Antibody recognition of an exposed strand and loop surface on CheW

The site on the chemotaxis protein CheW from Zooshikella posed a problem of mixed chemistry. Its strands and loops placed arginines and acidic residues among valine, methionine and proline, so a binder had to cover nonpolar surface while compensating the polar groups it removed from water.

Target sequence: MDKQYLCFHLNGEYFVHSVSSIREVMPYLEPTPVPGSPDIVEGVLNIRGNVVSIISAQKLFNLNKSQTSVDSCIIIFDSQSDLYGLSVDAVDEIVTFNQSKMHVSEAENDLSKSPFIRGTVKHSKGLLIIVDFMNLLVIEQNTLRGG

Starting antibody Fv: VH: EVQLVQSGAEVKKPGASVKVSCKASGYIFTVYAIYWVRQAPGQGLEWIGEIFPLKGKTNFNEKFKSRATLTVDTSTSTAYLELSSLRSEDTAVYYCARGTLLDYWGQGTLVTVSS VL: DIQMTQSPSSLSASVGDRVTITCKASQNIYNELAWFQQKPGKAPKGLIYSASTLQSGVPSRFSGSGSGTDFTLTISSLQPEDFATYYCQQHYSSSLTFGQGTKVEIK

Structure prediction before any mutation:
């Protein structure tokens, strides 16, 4: 069964995430820093009455931070009871593919060490890195609340 | 270049319905909300509602919830506002705008409701 | 709903004047306030969001300040093209509301 994924990029690499947990994309807004928060957390935003933590995708994957640009975006995820945001370099397109065409990551790849990487898929723009950020909510809750 | 181009002016009788279109270009239509705002002659701005095209979720100003319908056609990158049971006080310019910050606006569509 | 009240309803000023427009929210909206400019027959144009952040391409003579319930839009040196109606808008609650507008007229 074909599924839709939102394509975004970080440091020139293309990433895709299932649209099923995405609420919306918005232009980048500077989050308010929260003292004592983990390094991956840029801060919080109030979005229509909801306090939303904004996580840097670049820092999450230990990438070199690029400067914020006019193309920078925040992807808002809706996870059952909480909203959180992921800042990315740009949002690209919606792509559709069957999960059976995914090449499952092996433990030996640098990206495969991340708990969020699920695999890769070939695309006309190159290799797309498939991610699932549902584990991010568990890590965020343990890190932010326990931290 | 981000553009929102709306359909032309409409003249309607009380009790009728109107459907205003908003065609978007220059960005990924499905991942930005489309807001609808109206302005009666000589009056201020009034939020009607918004639609999130990716999943079709809508939110409405309670004033319009029973009479307004928001839809999208993702194949044409077009959003629609339908307002039913029109009254003379619905005479206004109707705008679509993109995203939480309302950073890009359509040119507006004048809807005149008169007997 | 959060009521947004602007003052004054209208004002007249000369080119070069410093103009201030105030906006008061009926409850705390933190910094979740935007300012829009609208010229006759045109759609509104965003000037400022999050109380003080200028939109791209907006001249630096425009500035915003305030938090909580009291906000101000300032035009440091009024230009002929600034003749317009200005609206504040809160983007804090789930129900968006606008101020009633302030008309700025050139003397």
């Amino acid at each position: 069964m074909d599924k839709q994924y939102l394509c975004f990029h970080l440091n020139g690499e293309y990433f895709v995430h299932s649209v099923s947990s995405i609420r919306e994309v918005m232009p980048y807004l500077e989050p308010t820093p929260v003292p004592g928060s983990p390094d991956i957390v840029e801060g919080v935003l109030n979005i229509r009455g909801n306090v939303v933590s904004i996580i840097s995708a670049q820092k999450l994957f230990n990438l070199n931070k690029s400067q914020t640009s006019v193309d920078s975006c925040i992807i808002i995820f809706d996870s059952q009871s909480d909203l959180y945001g992921l800042s990315v370099d740009a949002v690209d397109e919606i792509v559709t593919f069957n999960q059976s065409k995914m090449h499952v990551s092996e433990a030996e790849n640098d990206l495969s060490k991340s708990p969020f990487i699920r695999g890769t898929v070939k695309h006309s723009k190159g290799l797309l890195i498939i991610v699932d950020f549902m584990n991010l909510l568990v890590i965020e809750q343990n890190t932010l609340r326990g931290g | 270049e981000v553009q929102l181009v709306q359909s032309g002016a409409e003249v309607k009788k009380p009790g009728a319905s109107v459907k205003v279109s908003c065609k978007a270009s220059g960005y990924i239509f499905t991942v930005y909300a489309i807001y609808w705002v109206r302005q009666a002659p000589g009056q201020g701005l009034e939020w009607i509602g918004e639609i999130f095209p990716l999943k079709g979720k809508t939110n409405f100003n309670e004033k319009f919830k029973s009479r307004a319908t928001l839809t999208v056609d993702t194949s044409t990158s077009t959003a629609y506002l339908e307002l039913s049971s029109l009254r003379s006080e619905d005479t206004a310019v109707y705008y679509c705008a993109r995203g939480t910050l309302l950073d890009y606006w359509g040119q507006g569509t004048l809807v005149t409701v008169s007997s | 709903d959060i009521q947004m009240t602007q003052s004054p309803s209208s004002l007249s000023a000369s080119v070069g004047d410093r103009v201030t427009i105030t906006c008061k929210a009926s409850q705390n909206i933190y910094n979740e306030l935007a300012w829009f400019q609208q010229k006759p027959g045109k759609a509104p144009k965003g000037l400022i969001y999050s109380a003080s952040t200028l939109q791209s391409g907006v001249p630096s003579r425009f500035s915003g300040s305030g938090s909580g319930t009291d906000f101000t839009l300032t035009i440091s040196s009024l230009q002929p093209e600034d003749f317009a109606t200005y609206y504040c808008q809160q983007h804090y609650s789930s129900s968006l509301t606008f101020g009633q507008g302030t008309k700025v007229e050139i003397k």

Residues were numbered sequentially along each chain, without an antibody numbering scheme. Each variant was built on and compared with the template, the best design up to that point. All structures and effects on binding were computed, and none was tested by experiment.

1. The first variant combined light-chain S94->D and L96->F. Both original residues met target R48, the serine through a backbone hydrogen bond and the leucine through packing. It scored far below the template. No reliable binding mode emerged, so neither edit could be singled out.

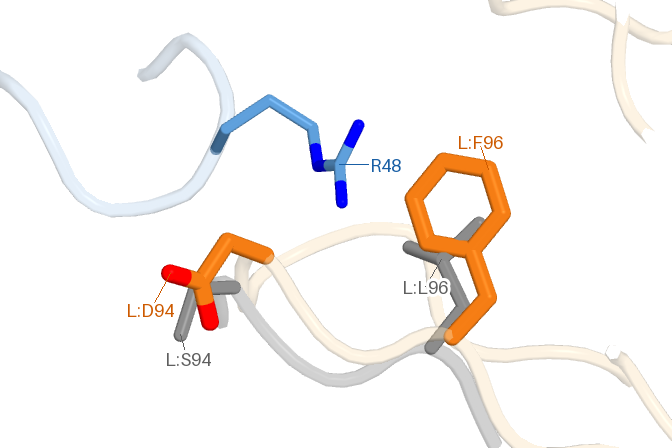
Light-chain S94->D and L96->F are shown beside target R48, with old side chains in gray, new ones in orange and target residues in blue. Each close-up shows one of several predicted models, with close polar atoms joined by dashes; the description keeps to bonds found in a majority of the models.

2. Heavy-chain Y32->V replaced a tyrosine that only grazed target V25. Predicted affinity was lower, and the complex could not be modelled with confidence. The ring may have supported the shape of CDR-H1 despite its slight direct contact.

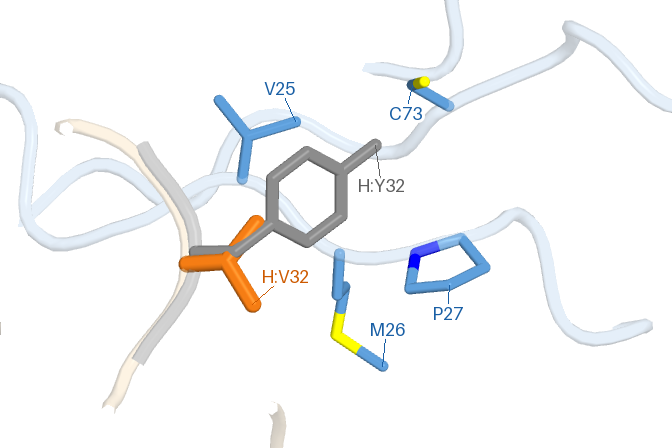
Heavy-chain Y32->V is shown with target V25, M26, P27 and C73.

3. Heavy-chain V31->N and E50->T altered a valine that packed against target V25 and shared a backbone hydrogen bond with it, and a glutamate that formed a salt bridge with target R48. The pair scored far below the template and yielded no dependable pose. Loss of either the packing or the charge pair could have been responsible.

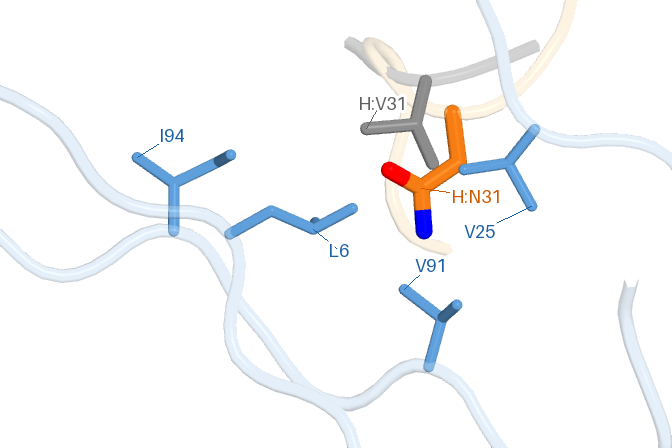
Heavy-chain V31->N is laid onto the earlier design's pose, near target L6, V25, V91 and I94.

4. Heavy-chain I28->L was paired with light-chain Y92->S. The isoleucine had rested against target D92 and E93, while the tyrosine lay on target N46 and bonded, backbone to backbone, with target G49. This variant scored above the template and replaced it. The leucine retained the E93 contact, and the serine kept the G49 bond while adding side-chain and backbone hydrogen bonds to N46. A small hydroxyl group plausibly suited that amide, although the edits were not separated.

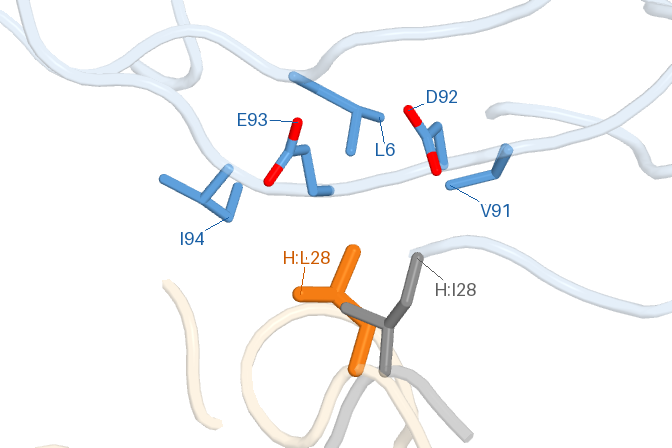
Heavy-chain I28->L is shown with target L6 and V91 through I94.

5. Heavy-chain T30->N and D103->E changed a threonine that brushed target I94 and an aspartate with no stable partner. Predicted affinity was higher, and both edits were carried forward. The asparagine packed against I94, and the glutamate just reached target P27. Heavy-chain T100 gained contact with target M26, while heavy-chain Y35 lost its hydrogen bond to target R48. The added packing may have outweighed that loss.

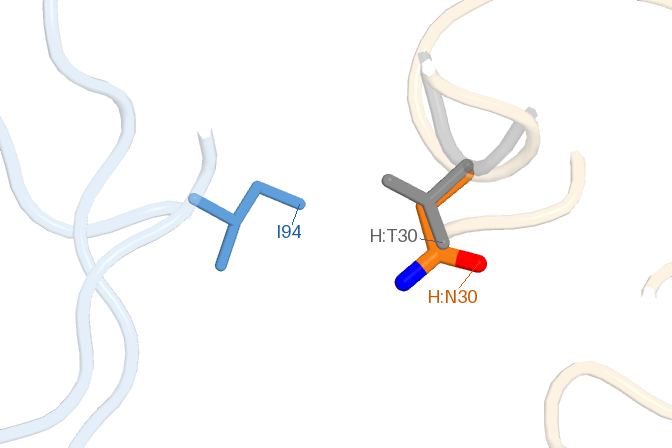
Heavy-chain T30->N is shown beside target I94.

6. Light-chain E32->G removed a side chain that both packed against and hydrogen-bonded to target N46. The variant scored above the template and was adopted. Glycine made no lasting contact, and light-chain S92 lost its backbone bond to N46. In the heavy chain, Y35 regained target R48 and E103 settled against target P27, while T100 left target M26. These exchanges did not clearly explain the gain, though burying the glutamate's charge may have been costly.

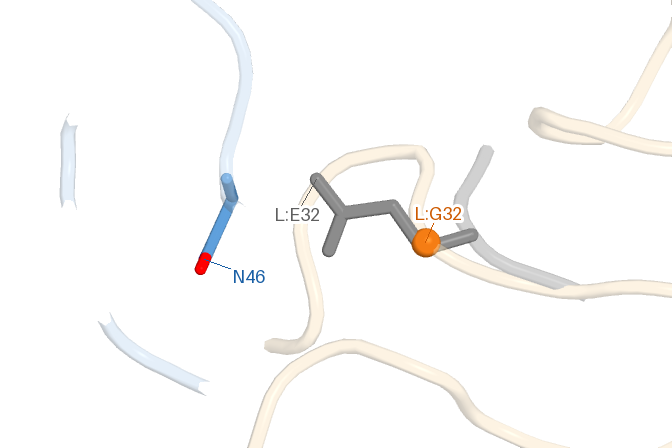
Light-chain E32->G is shown beside target N46.

7. Heavy-chain K55->Y replaced a lysine that lay against target S20 and hydrogen-bonded to its backbone. The result was a lower predicted affinity. The tyrosine packed against target R23 instead, and heavy-chain L28 exchanged target I94 for D92. Aromatic packing apparently did not make up for the lysine's hydrogen bond.

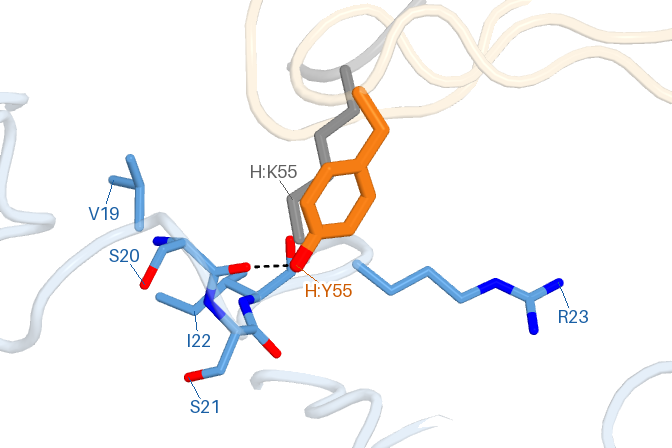
Heavy-chain K55->Y is shown with target V19 through R23.

8. Heavy-chain Y32->N accompanied light-chain S94->Q. The tyrosine had packed against target V25, and the serine backbone had bonded to target R48. Predicted affinity was far lower. Although the glutamine made further bonds to R48, the asparagine scarcely reached V25, and other heavy-chain contacts with target I94, R48 and S20 disappeared. Together with variant 2, this suggested a need for the ring, without excluding a cost from the glutamine.

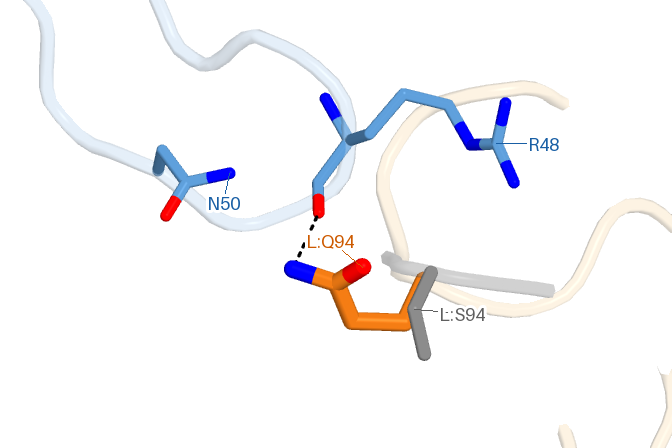
Light-chain S94->Q is shown with target R48 and N50.

9. Heavy-chain N30->T, a reversion, was combined with heavy-chain A33->R. The asparagine had packed against target I94, and the alanine had hardly reached target E24. Scoring above the template, this variant succeeded it. The arginine packed against E24, formed a salt bridge with it and hydrogen-bonded to the backbone of target R23. Heavy-chain K55 gained a bond to the target V19 backbone, and heavy-chain Y32 and T100 met target M26. The new charge pair plausibly helped offset the nearby positive charge of R23, looser I94 contact and the lost bond from heavy-chain Y35 to target R48, but neither edit was tested alone.

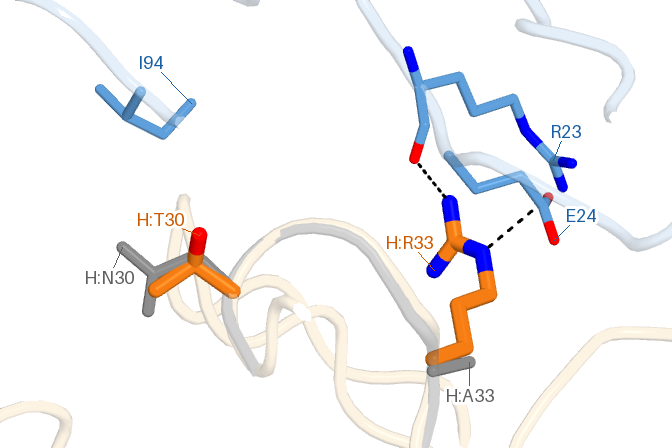
Heavy-chain A33->R and N30->T are shown with target R23, E24 and I94.

10. Heavy-chain V31->R and light-chain L96->D placed charges where nonpolar side chains had packed against target V25 and R48, respectively. The variant scored far below the template, with no trustworthy pose. As in variants 1 and 3, which also carried paired edits, the result suggested a preference for aliphatic residues of modest size.

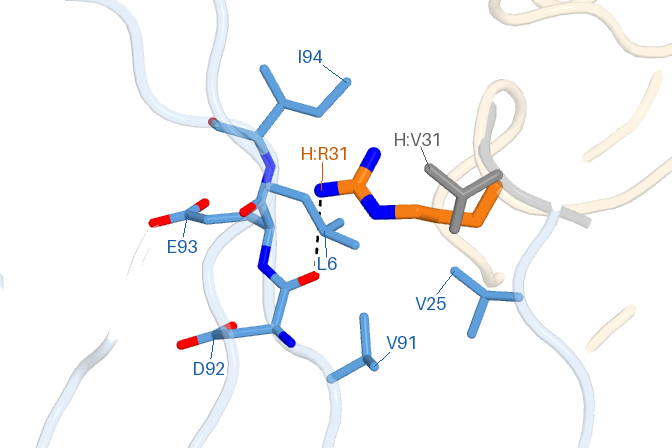
Heavy-chain V31->R is shown with target L6, V25 and V91 through I94.

11. Heavy-chain T100->E was joined by light-chain H91->D. The threonine had hydrogen-bonded to target E24 and touched M26, while the histidine had bonded to the backbones of target N46 and R48. Predicted affinity fell far below the template's. The glutamate packed against target M26 and I47 but brought a like charge close to E24, and the aspartate kept only the R48 bond. Repulsion and lost hydrogen bonds probably both contributed.

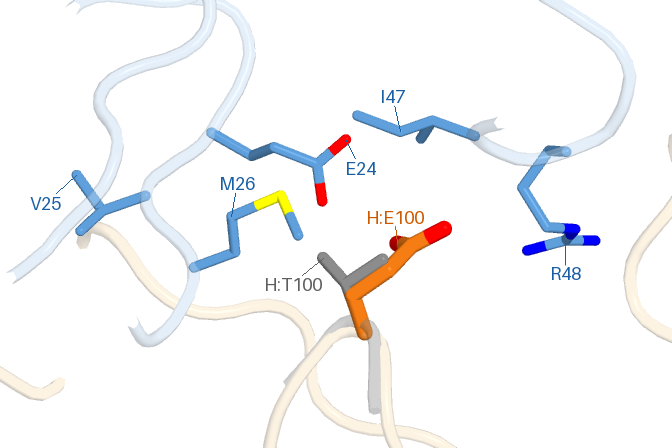
Heavy-chain T100->E is shown with target E24, V25, M26, I47 and R48.

12. Heavy-chain L28->N and K55->Y replaced a leucine lying on target E93 and I94 and a lysine bonded to the backbones of target V19, S20 and I22. This combination scored below the template. The asparagine traded packing for a bond to the target D92 backbone, and the tyrosine held only V19. As in variant 7, a phenol seemed a poor substitute for an ammonium group able to serve several carbonyls.

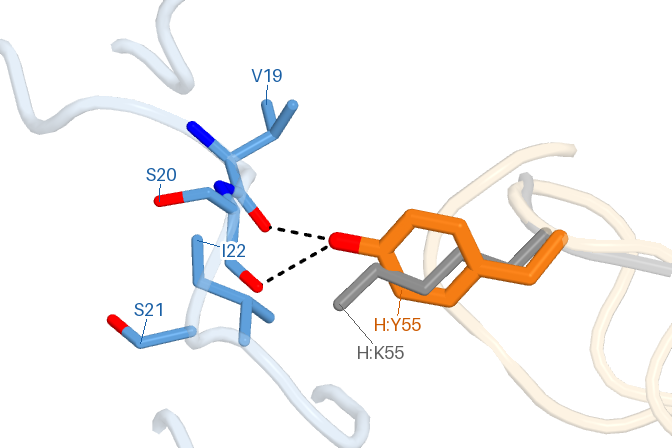
Heavy-chain K55->Y is shown with target V19 through I22.

13. Heavy-chain N59->W and E103->L changed an asparagine at the fringe of target R48 and a glutamate resting on target P27. A far lower predicted affinity followed. The leucine kept the P27 contact, but the tryptophan found no stable partner. Despite new hydrogen bonds elsewhere, heavy-chain R33 lost its bond to target R23, and heavy-chain T100 and L101 lost their packing. Either edit may have displaced neighbouring loops.

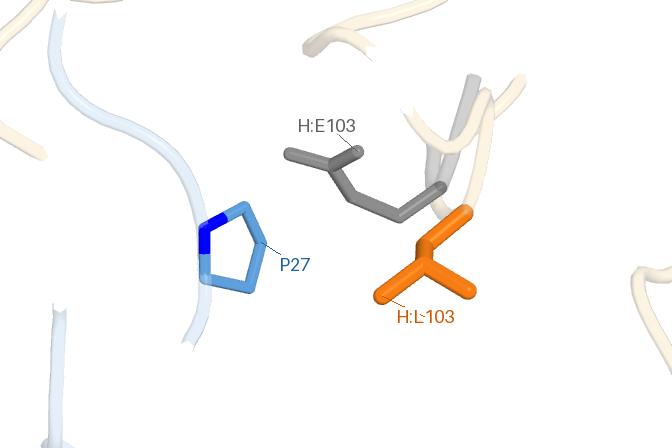
Heavy-chain E103->L is shown beside target P27.

14. Heavy-chain K55->N and light-chain S93->L altered the lysine that held the target V19 to I22 loop and a serine whose backbone bonded to target R48. The variant scored below the template. The leucine still made a backbone bond to R48, whereas the asparagine made no persistent contact, probably being too short to reach the loop.

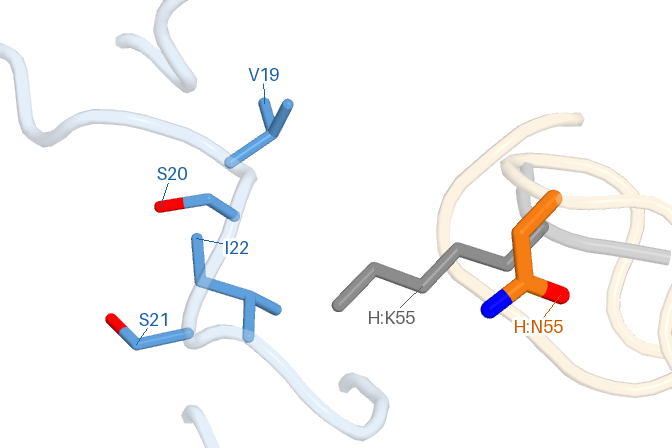
Heavy-chain K55->N is shown with target V19 through I22.

15. Light-chain H91->Q replaced the histidine bonded to the backbones of target N46 and R48. Predicted affinity was lower. Like the aspartate in variant 11, glutamine preserved the R48 bond but lost that to N46, suggesting that the latter depended on the geometry of the imidazole ring.

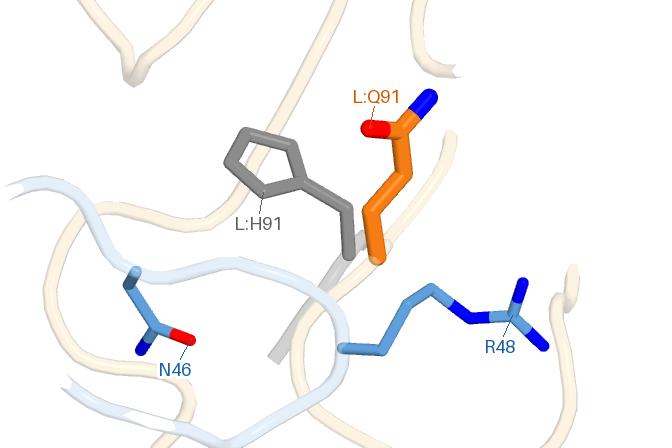
Light-chain H91->Q is shown with target N46 and R48.

16. Heavy-chain L101->D changed a leucine packed against target P27. This single edit scored far below the template. The aspartate made no stable contact, heavy-chain E103 also left P27, and light-chain T53 and H91 lost contacts with target L29 and N46, respectively. The leucine probably anchored a nonpolar patch that a carboxylate could not maintain.

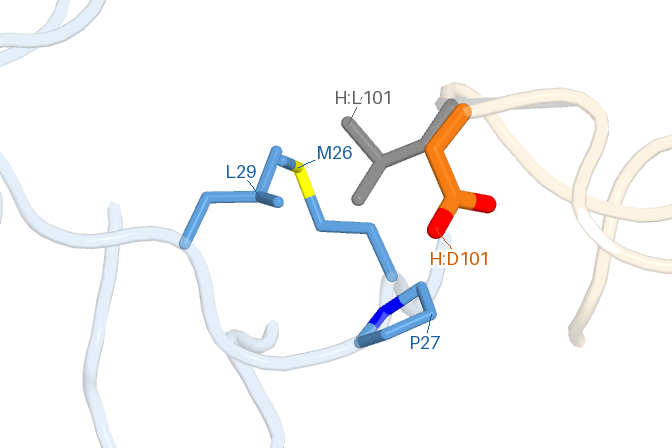
Heavy-chain L101->D is shown with target M26, P27 and L29.

The best design was variant 9, which scored far above the starting antibody and had a confidently predicted interface. It carried heavy-chain I28->L, A33->R and D103->E, with light-chain E32->G and Y92->S.

Final design: VH: EVQLVQSGAEVKKPGASVKVSCKASGYLFTVYRIYWVRQAPGQGLEWIGEIFPLKGKTNFNEKFKSRATLTVDTSTSTAYLELSSLRSEDTAVYYCARGTLLEYWGQGTLVTVSS VL: DIQMTQSPSSLSASVGDRVTITCKASQNIYNGLAWFQQKPGKAPKGLIYSASTLQSGVPSRFSGSGSGTDFTLTISSLQPEDFATYYCQQHSSSSLTFGQGTKVEIK

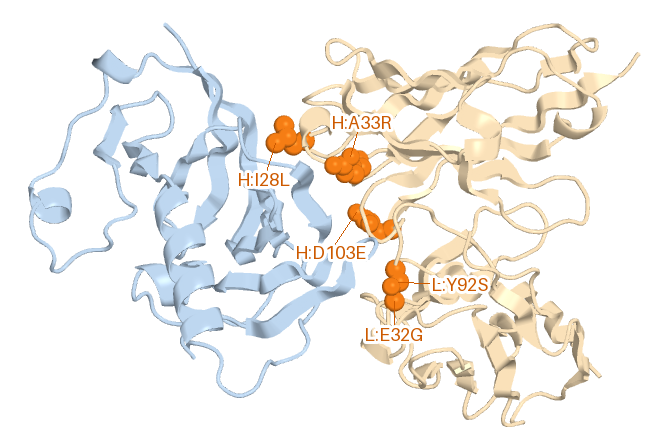
The final complex is shown with the target in pale blue, the binder in pale orange and the side chains that differ from the start as orange spheres.

Overall, the predictions favored nonpolar cover for target V25, M26 and P27, supplied by aliphatic heavy-chain V31 and L101 and aromatic Y32, with heavy-chain L28 against target E93 and I94. Around this they favored matched polar partners: heavy-chain R33 and neutral T100 for target E24, heavy-chain E50 for target R48, and the long donor side chain of heavy-chain K55 for the backbone of the target V19 to I22 loop. In the light chain, they favored histidine at 91, small residues at 32 and 92, serines at 93 and 94 and leucine at 96, gathered around target N46 and R48. Several of these preferences rested only on paired edits. The predictions disfavored acidic residues at heavy-chain 100 or 101, loss of the heavy-chain Y32 ring, replacement of heavy-chain K55, and polar or bulky substitutes for the aliphatic residues that met target V25 and R48.